# Side-chain swaps in a nanobody against a bacterial Rieske domain

An isoleucine on one strand of a bacterial Rieske domain-containing protein offers a hydrophobic foothold between a glycine-bearing loop and a pair of acidic side chains. This patch is the target of the nanobody examined here. However plausible they look, all the structures and binding effects below are computed, not measured.

Target sequence: MDHVKMAHVSEFQEERYKTITLLGRHIGIFRRDDGSFFAVEISCKHQGANLLAGYHGGTIVACPRHYWQYDLESGHCLNHESVPLRHYGVRREGDDILVTITPVD

Starting nanobody: QWQLVESGGGLVQAGGSLRLSCTASGFTFSNYVMGWYRQTAGNEREWVALIATSGGTKYADSVKGRFTISRDNAKNTVYLQMNSLKPEDTAVYYCTAKYLDERAGRPYEYWGQGTPVTVSS

Here is the predicted structure of the unmutated complex.
Amino acid sequence: MDHVKMAHVSEFQEERYKTITLLGRHIGIFRRDDGSFFAVEISCKHQGANLLAGYHGGTIVACPRHYWQYDLESGHCLNHESVPLRHYGVRREGDDILVTITPVD
Amino acid sequence: QWQLVESGGGLVQAGGSLRLSCTASGFTFSNYVMGWYRQTAGNEREWVALIATSGGTKYADSVKGRFTISRDNAKNTVYLQMNSLKPEDTAVYYCTAKYLDERAGRPYEYWGQGTPVTVSS
């Protein structure tokens, strides 16, 4: 699976997340409390709105348009029938954070 | 002042069952998405199941059909019924409560201390 460097661990000292665009897809990279990372789609499956608009932290987010709620870690929509948000693999090489170019789930 | 207390872990033979419980206090339980994660030594935490405030449930593919999450809002308790256990299910299981609250100073998620489960072959 091809990886690309998208972040450095120092970027997650104050903020616990970073948004990237990879091949036209909007992805959030999140640091967990234990120092591990995950990467997940952040476009709502309903109409593509930015799930991190107004984001303050945590892993339960609500789309600003029609309030579709997602658990970012599982990818599942909690209040509507939806395909899950897809996850990207995350690998550390030293202090570099690499993300797969395609979903892994 | 908040608390999440897991119980029900232990040693069980492969093919057996366990029921985990997690009792919450110090927050409005019915407003939280409750869930279970598990972790083996040296590995990242793995999501297992969640139950939304509406009662809707979701499961990781590795446990679908074997595990059932449920909640009792009157008792502030979430359960994980684990059937047909496999050695691969051996882990420390953590209860979680997740909330979409924008108030300053409140954690967006709470984690229990974990309850170990060992499945022997």
């Amino acid at each position: 699976m091809d990886h690309v460097k998208m972040a450095h661990v120092s970027e997650f000292q104050e903020e616990r997340y970073k948004t990237i665009t990879l091949l036209g897809r909007h992805i959030g990279i999140f640091r967990r409390d234990d120092g591990s990372f995950f990467a997940v789609e952040i476009s709502c499956k309903h109409q593509g709105a930015n799930l991190l608009a107004g984001y303050h932290g945590g892993t339960i987010v609500a789309c600003p348009r029609h309030y579709w709620q997602y658990d970012l870690e599982s990818g599942h929509c909690l209040n509507h029938e939806s395909v899950p948000l897809r996850h990207y693999g995350v690998r550390r090489e030293g202090d570099d954070i690499l993300v797969t170019i395609t979903p892994v789930d | 002042q908040w608390q999440l207390v897991e119980s029900g872990g232990g040693l069980v033979q492969a093919g057996g069952s366990l029921r985990l419980s997690c009792t919450a206090s110090g927050f409005t339980f019915s407003n939280y998405v409750m869930g279970w994660y598990r972790q083996t030594a040296g590995n990242e935490r793995e999501w297992v199941a969640l139950i939304a405030t509406s009662g809707g449930t979701k499961y990781a593919d590795s446990v679908k059909g074997r595990f059932t999450i449920s909640r009792d809002n009157a008792k502030n308790t979430v359960y994980l019924q684990m059937n047909s256990l496999k050695p691969e299910d051996t882990a420390v299981y953590y209860c979680t409560a997740k909330y979409l609250d924008e108030r300053a100073g409140r954690p967006y998620e709470y984690w229990g201390q974990g309850t170990p489960v060992t499945v022997s072959s």

Numbering runs sequentially along each chain and follows no antibody scheme. At the start, the binder's Val33, Lys98 and Leu100 gather around that isoleucine, Ile60. Lys98 also hydrogen-bonds to target Thr59 and forms salt bridges with the acidic pair, Asp71 and Glu73. In the binder's framework, Tyr37 hydrogen-bonds to target Glu73, Glu44 pairs with target Arg32, and Trp47 rests against target Ser74 and His76. Each variant is built from and compared with the working design, the best one so far.

1. Swapping Ala52 to Phe in CDR2 and Tyr108 to His in CDR3 is predicted to weaken binding greatly. Ala52 only grazes target Leu78, while Tyr108 lies against target Gly57 and Gly58. Glycines leave backbone exposed for a broad ring to cover, so histidine may cover it less well, or phenylalanine may crowd its neighbors. The variant has no reliable pose to settle the matter.

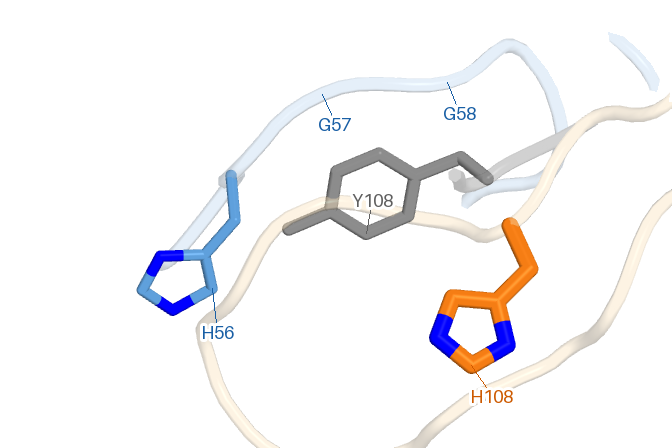
Tyr108 to His laid onto the working design's pose, with the old side chain gray, the new one orange and target His56, Gly57 and Gly58 blue. These views use one predicted model apiece and draw its polar contacts as dashes; the text goes by what most predictions agree on, which may be fewer bonds.

2. Tyr59 to Glu in CDR2, together with Leu100 to Phe in CDR3, gives a much poorer predicted binder. Beforehand, Tyr59 brushes target His76 and Leu100 leans on target Ile60; afterward, the binder's placement is uncertain. Either an added charge at the rim or a rigid ring near the center could be responsible.

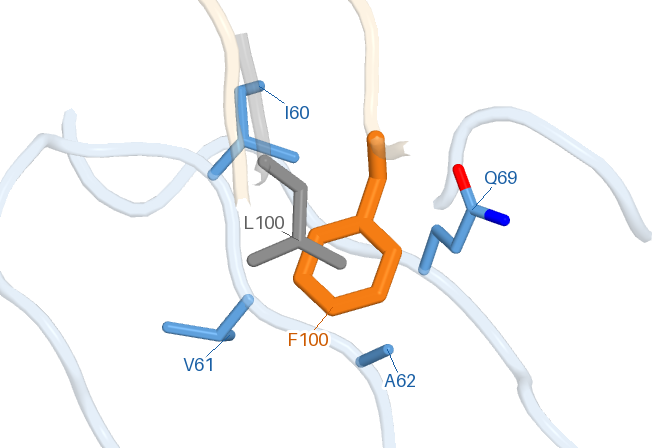
Leu100 to Phe beside target Ile60, Val61, Ala62 and Gln69.

3. With Leu100 to Phe and Tyr108 to Gln, the variant is inferior by the score. These swaps alter the CDR3 side chains covering target Ile60 and the glycine loop, and no trustworthy new contacts emerge. Phe100 is common to this setback and the previous one, but its partner swaps could explain both.

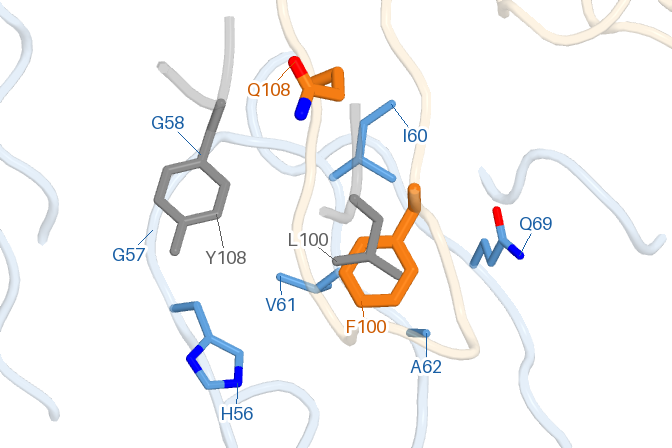
Leu100 to Phe and Tyr108 to Gln near target Gly57, Gly58 and Ile60.

4. Predicted binding weakens sharply when Lys98 to His is combined with Glu102 to Arg, both in CDR3. Glu102 hardly reaches target His56, whereas Lys98 engages target Thr59, Ile60, Asp71 and Glu73. Histidine is shorter and mostly neutral, so lost salt bridges are a reasonable guess, although the new complex is unresolved and the arginine may contribute.

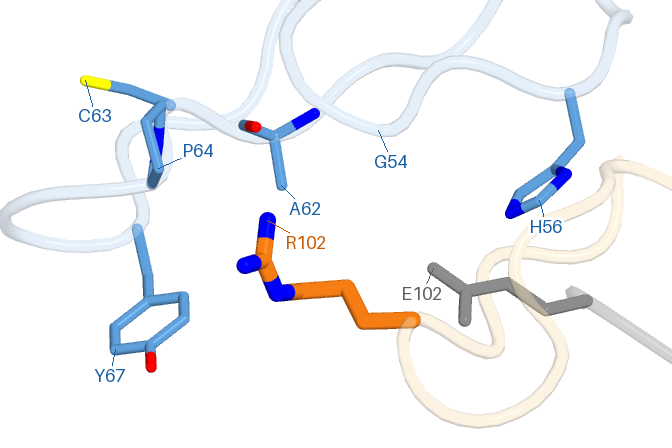
Glu102 to Arg overlaid on the working design's pose, near target His56, Ala62 and Tyr67.

5. Leu100 to Ala alone leaves predicted binding about the same. The leucine's contact with target Ile60 disappears, and the alanine's backbone hydrogen-bonds to target Gln69. One interaction may offset the other, which suggests that a large side chain is dispensable here. The working design keeps its leucine.

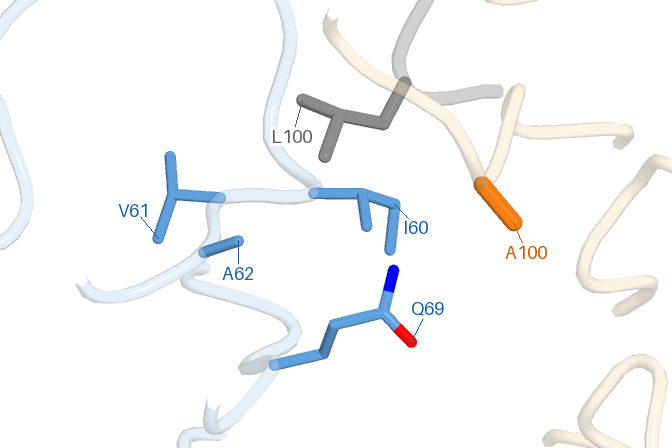
Leu100 to Ala with target Ile60 and Gln69.

6. Changing Lys58 to Leu in CDR2 makes a far poorer predicted binder. The lysine lies along target His76, and with leucine the binder cannot be placed reliably. Lysine offers a slender, flexible chain with a water-friendly tip, which a branched, wholly nonpolar side chain may fail to mimic.

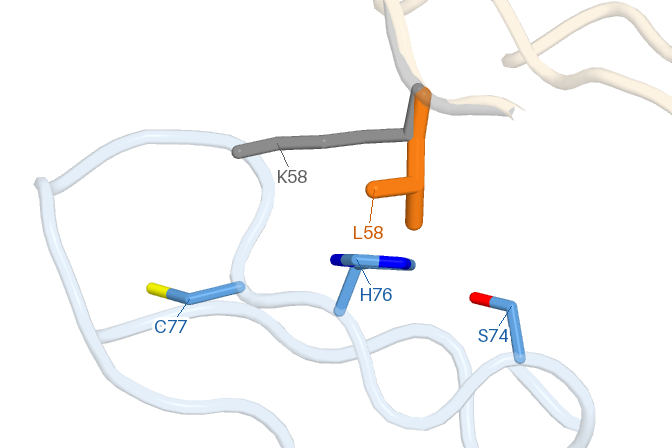
Lys58 to Leu on the working design's pose, beside target Ser74, His76 and Cys77.

7. The pairing of Lys98 to Arg and Tyr108 to His is far inferior by the score. The original residues meet the target's acidic pair and glycine loop, respectively, while their replacements have no dependable modelled contacts. Arginine keeps the positive charge, but its broad tip may fit differently. Since His108 also appears in variant 1, arginine cannot take the blame alone.

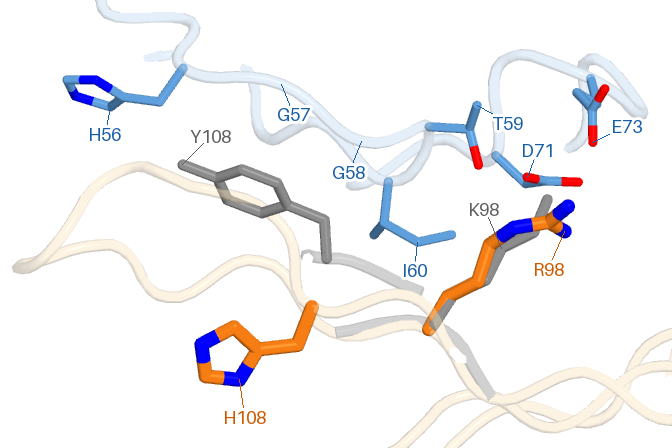
Lys98 to Arg and Tyr108 to His on the working design's pose, with target Gly57, Gly58, Asp71 and Glu73.

8. Tyr59 to Leu and Tyr108 to Thr together are predicted to weaken binding. One lost ring skims target His76 and the other covers target Gly57 and Gly58. Small, branched threonine probably cannot span that loop as tyrosine does, but the uncertain pose and the second swap leave this unproven.

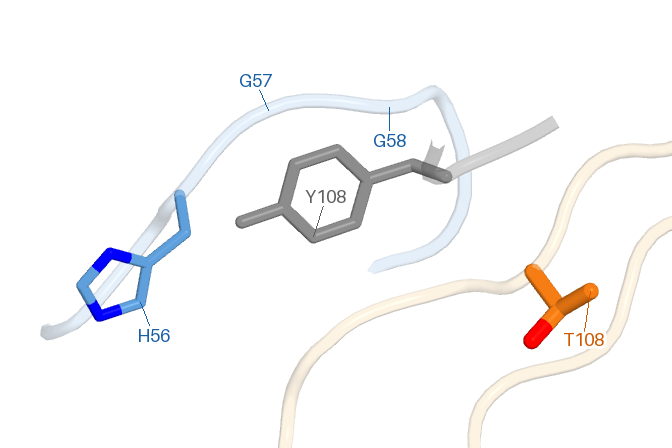
Tyr108 to Thr beside target His56, Gly57 and Gly58.

9. A single swap, Lys98 to Trp, is predicted to weaken binding severely. No convincing complex remains, and this time the loss belongs to position 98 alone. A bulky, neutral indole cannot form lysine's salt bridges with target Asp71 and Glu73, and it may also crowd target Thr59 and Ile60.

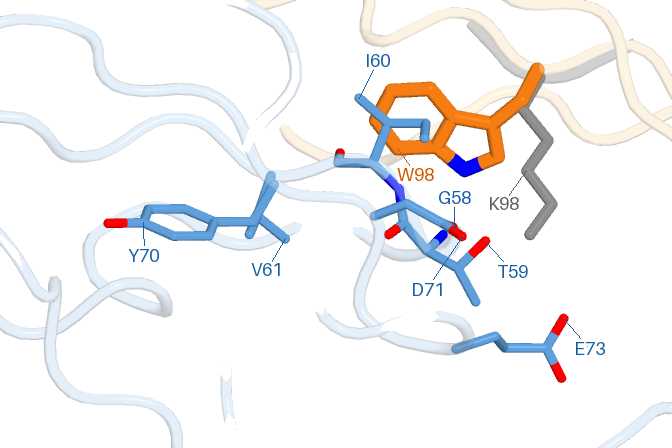
Lys98 to Trp on the working design's pose, among target Thr59, Ile60, Asp71 and Glu73.

10. Leu100 to His yields a better predicted binder and is carried into the working design. Histidine rests on target Ile60 just as leucine does, while the binder's Val33, in CDR1, loses its contact with that residue. These contacts do not explain the gain.

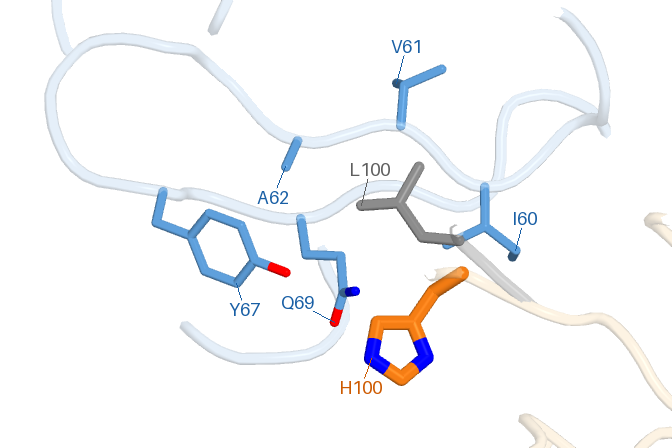
Leu100 to His near target Ile60, Val61 and Ala62.

11. The variant carrying Val33 to Ile and Lys58 to Glu is markedly inferior by the score. In the working design, Val33 now touches target Leu78 and Lys58 still meets target His76; where the replacements sit is unclear. Reversing the charge at position 58 could bring repulsion from nearby target Glu81, though isoleucine's extra bulk may also matter.

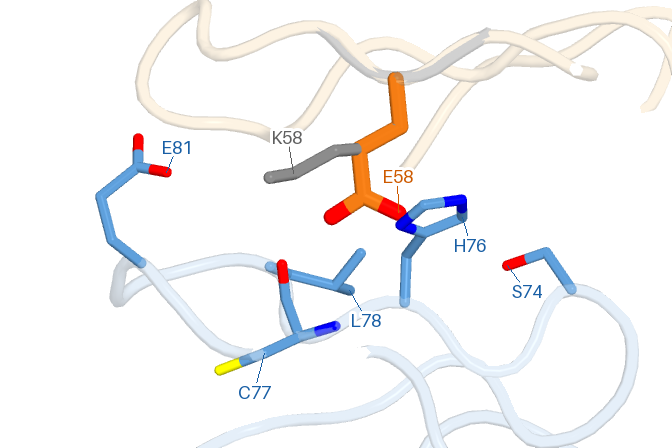
Lys58 to Glu on the working design's pose, with target His76, Leu78 and Glu81.

12. Combining Lys98 to Tyr with His100 to Ser produces a much poorer predicted binder. Both old side chains contact target Ile60, and the variant finds no credible pose. Position 100 has already tolerated a small residue, so losing the lysine's charge beside the target's acidic pair is the likelier cause, although it is not isolated here.

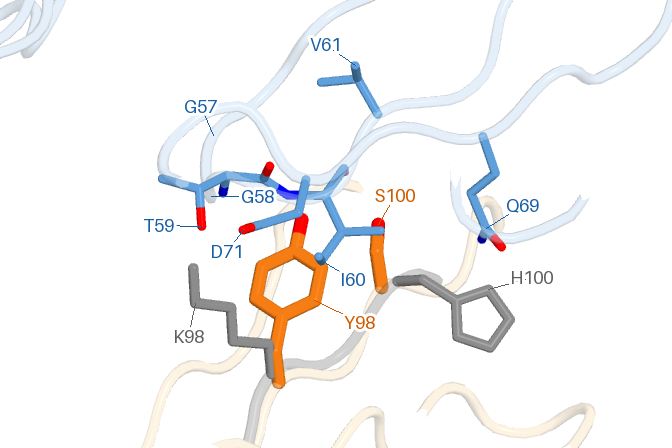
Lys98 to Tyr and His100 to Ser on the working design's pose, near target Thr59, Ile60 and Asp71.

13. On its own, Glu102 to Arg is predicted to weaken binding substantially. The glutamate now lies against target His56, and the arginine's position cannot be established. A longer side chain of opposite charge may be hard to accommodate in CDR3 as the loop is currently shaped.

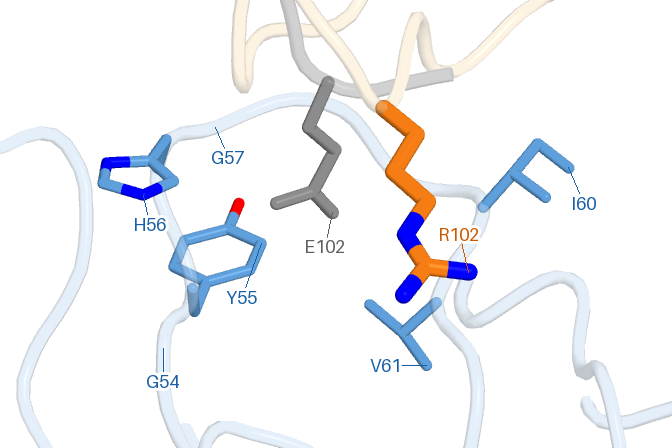
Glu102 to Arg on the working design's pose, near target Tyr55, His56 and Gly57.

14. Glu102 to Arg with Pro107 to Ala, also in CDR3, is predicted to strengthen binding greatly, and both swaps join the working design. Position 102 moves from target His56 to Tyr67, an aromatic partner that suits arginine's flat, charged tip. Ala107 grazes target Gly57 and Ile60, where proline has no lasting contact. The binder's His100 gains target Ala62, and its Glu109 hydrogen-bonds to the backbone and side chain of target Thr59. In exchange, Lys98 loses its salt bridge to target Glu73 and Tyr108 leaves the glycine loop. Comparison with variant 13 shows that Ala107 makes the difference when Arg102 is present, perhaps because removing proline's backbone constraint lets CDR3 rearrange. Whether alanine would help alone is untested.

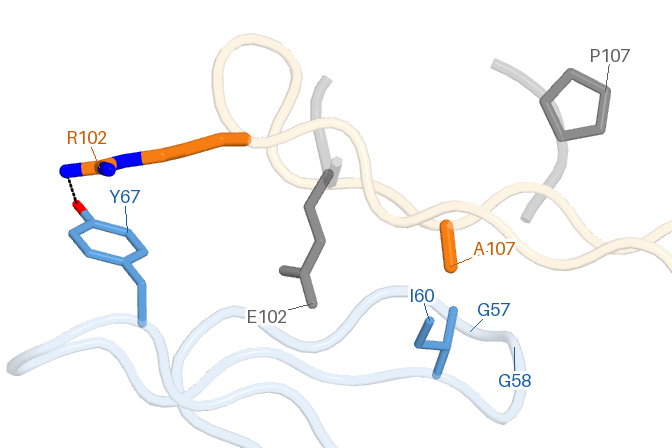
Glu102 to Arg and Pro107 to Ala, with the old binder laid onto the new pose, near target Gly57, Ile60 and Tyr67.

15. Swapping Leu50 to Asn in CDR2 and Arg102 to Phe leaves the variant far inferior by the score. Leu50 sits against target Asp71 and Leu78, and Arg102 against target Tyr67, but neither replacement can be located with confidence. Polar asparagine may be a poor partner for Leu78, and phenylalanine lacks arginine's reach and charge.

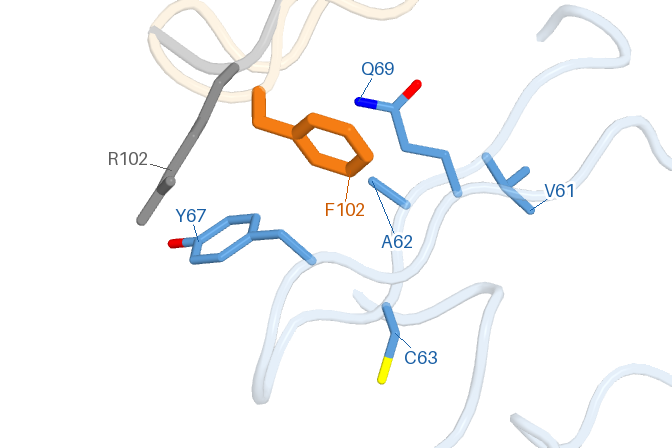
Arg102 to Phe on the working design's pose, beside target Ala62, Tyr67 and Gln69.

16. Lys98 to Asn, with no other change, is a far poorer predicted binder. The lysine still contacts target Thr59 and Ile60 and pairs with target Asp71, and without it the pose is undefined. Asparagine can hydrogen-bond but is short and neutral. Taken with the tryptophan result, this suggests a need for both reach and positive charge.

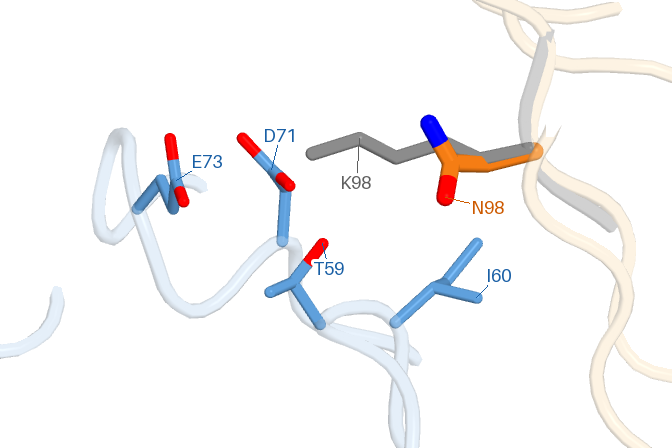
Lys98 to Asn on the working design's pose, with target Thr59, Ile60, Asp71 and Glu73.

17. Tyr59 to Phe plus His100 to Leu is superior by the score, and the working design takes both. Phe59 lightly touches target His76, which the tyrosine no longer steadily reaches. Leu100 keeps histidine's contacts with target Ile60, Val61 and Ala62 and adds target His56. The binder's Gly105 also gains a backbone hydrogen bond to His56, and its Glu109 settles against target Gly58. Leucine may suit the rearranged loop better than the original one, but this reversal of variant 10 cannot be separated from the effect of Phe59.

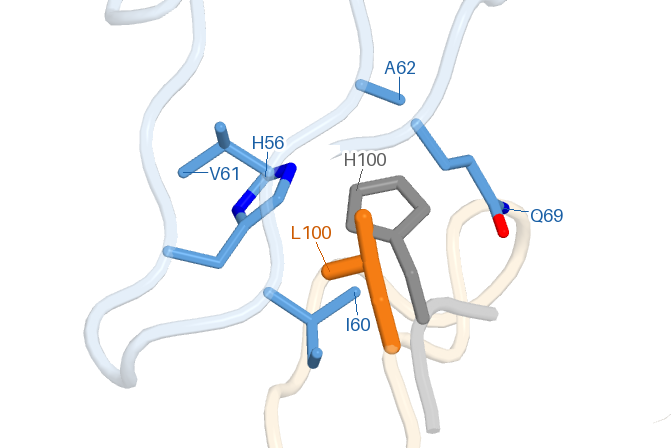
His100 to Leu among target His56, Ile60, Val61 and Ala62.

18. Leu50 to Tyr in CDR2 and Arg106 to Thr in CDR3 are predicted to weaken binding considerably. Tyr50 keeps target Leu78 but loses target Asp71, and Thr106 gives up arginine's faint contact with target His56. The new Gly105 and Glu109 contacts from variant 17 vanish, and Glu109 comes close to the like-charged target Glu73. These costs appear to outweigh a new hydrogen bond from Tyr37 to target Asp71 and a salt bridge from Lys58 to target Glu81.

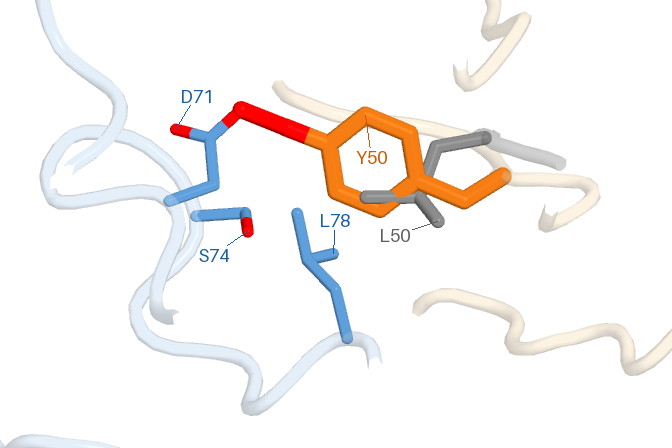
Leu50 to Tyr beside target Asp71, Ser74 and Leu78.

The best design overall is variant 17, a far better predicted binder than the start, with a confidently modelled interface. Its net changes are Tyr59 to Phe, Glu102 to Arg and Pro107 to Ala, since position 100 has returned to leucine.

Final nanobody: QWQLVESGGGLVQAGGSLRLSCTASGFTFSNYVMGWYRQTAGNEREWVALIATSGGTKFADSVKGRFTISRDNAKNTVYLQMNSLKPEDTAVYYCTAKYLDRRAGRAYEYWGQGTPVTVSS

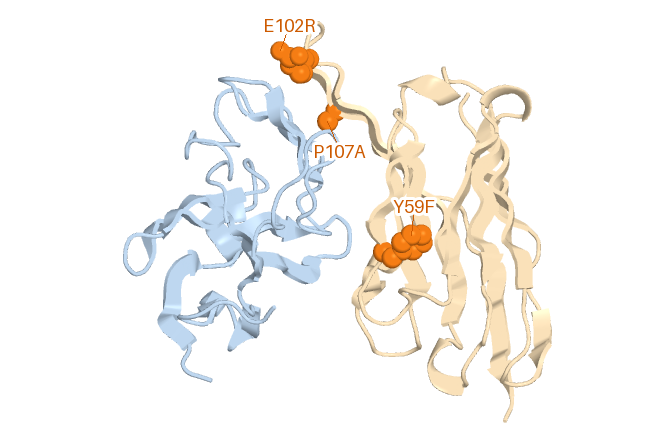
The whole final complex, with the target pale blue, the binder pale orange and the side chains that differ from the start as orange spheres.

Against this target, the predictions favor a long, positively charged lysine at binder position 98, reaching target Thr59, Ile60 and Asp71, and another lysine at 58 alongside target His76. They favor keeping an aliphatic Leu50 against target Leu78, though its replacements are tested only in pairs. The binder's aromatic Tyr37 and Trp47 and acidic Glu44 hold target Glu73, His76 and Arg32, respectively, and are never varied.

In CDR3, the favored arrangement combines Arg102 on target Tyr67 with a small alanine at 107, while Gly105 and Glu109 hydrogen-bond to target His56 and Thr59. Position 100 is more tolerant, with leucine covering target Ile60 and its neighbors in the final design. The predictions argue against neutral replacements for Lys98, leucine at 58, and Arg102 with Pro107 still in place. More tentatively, they discourage replacing Tyr108 while it covers the target's glycine loop, or bringing a binder acid close to target Glu73.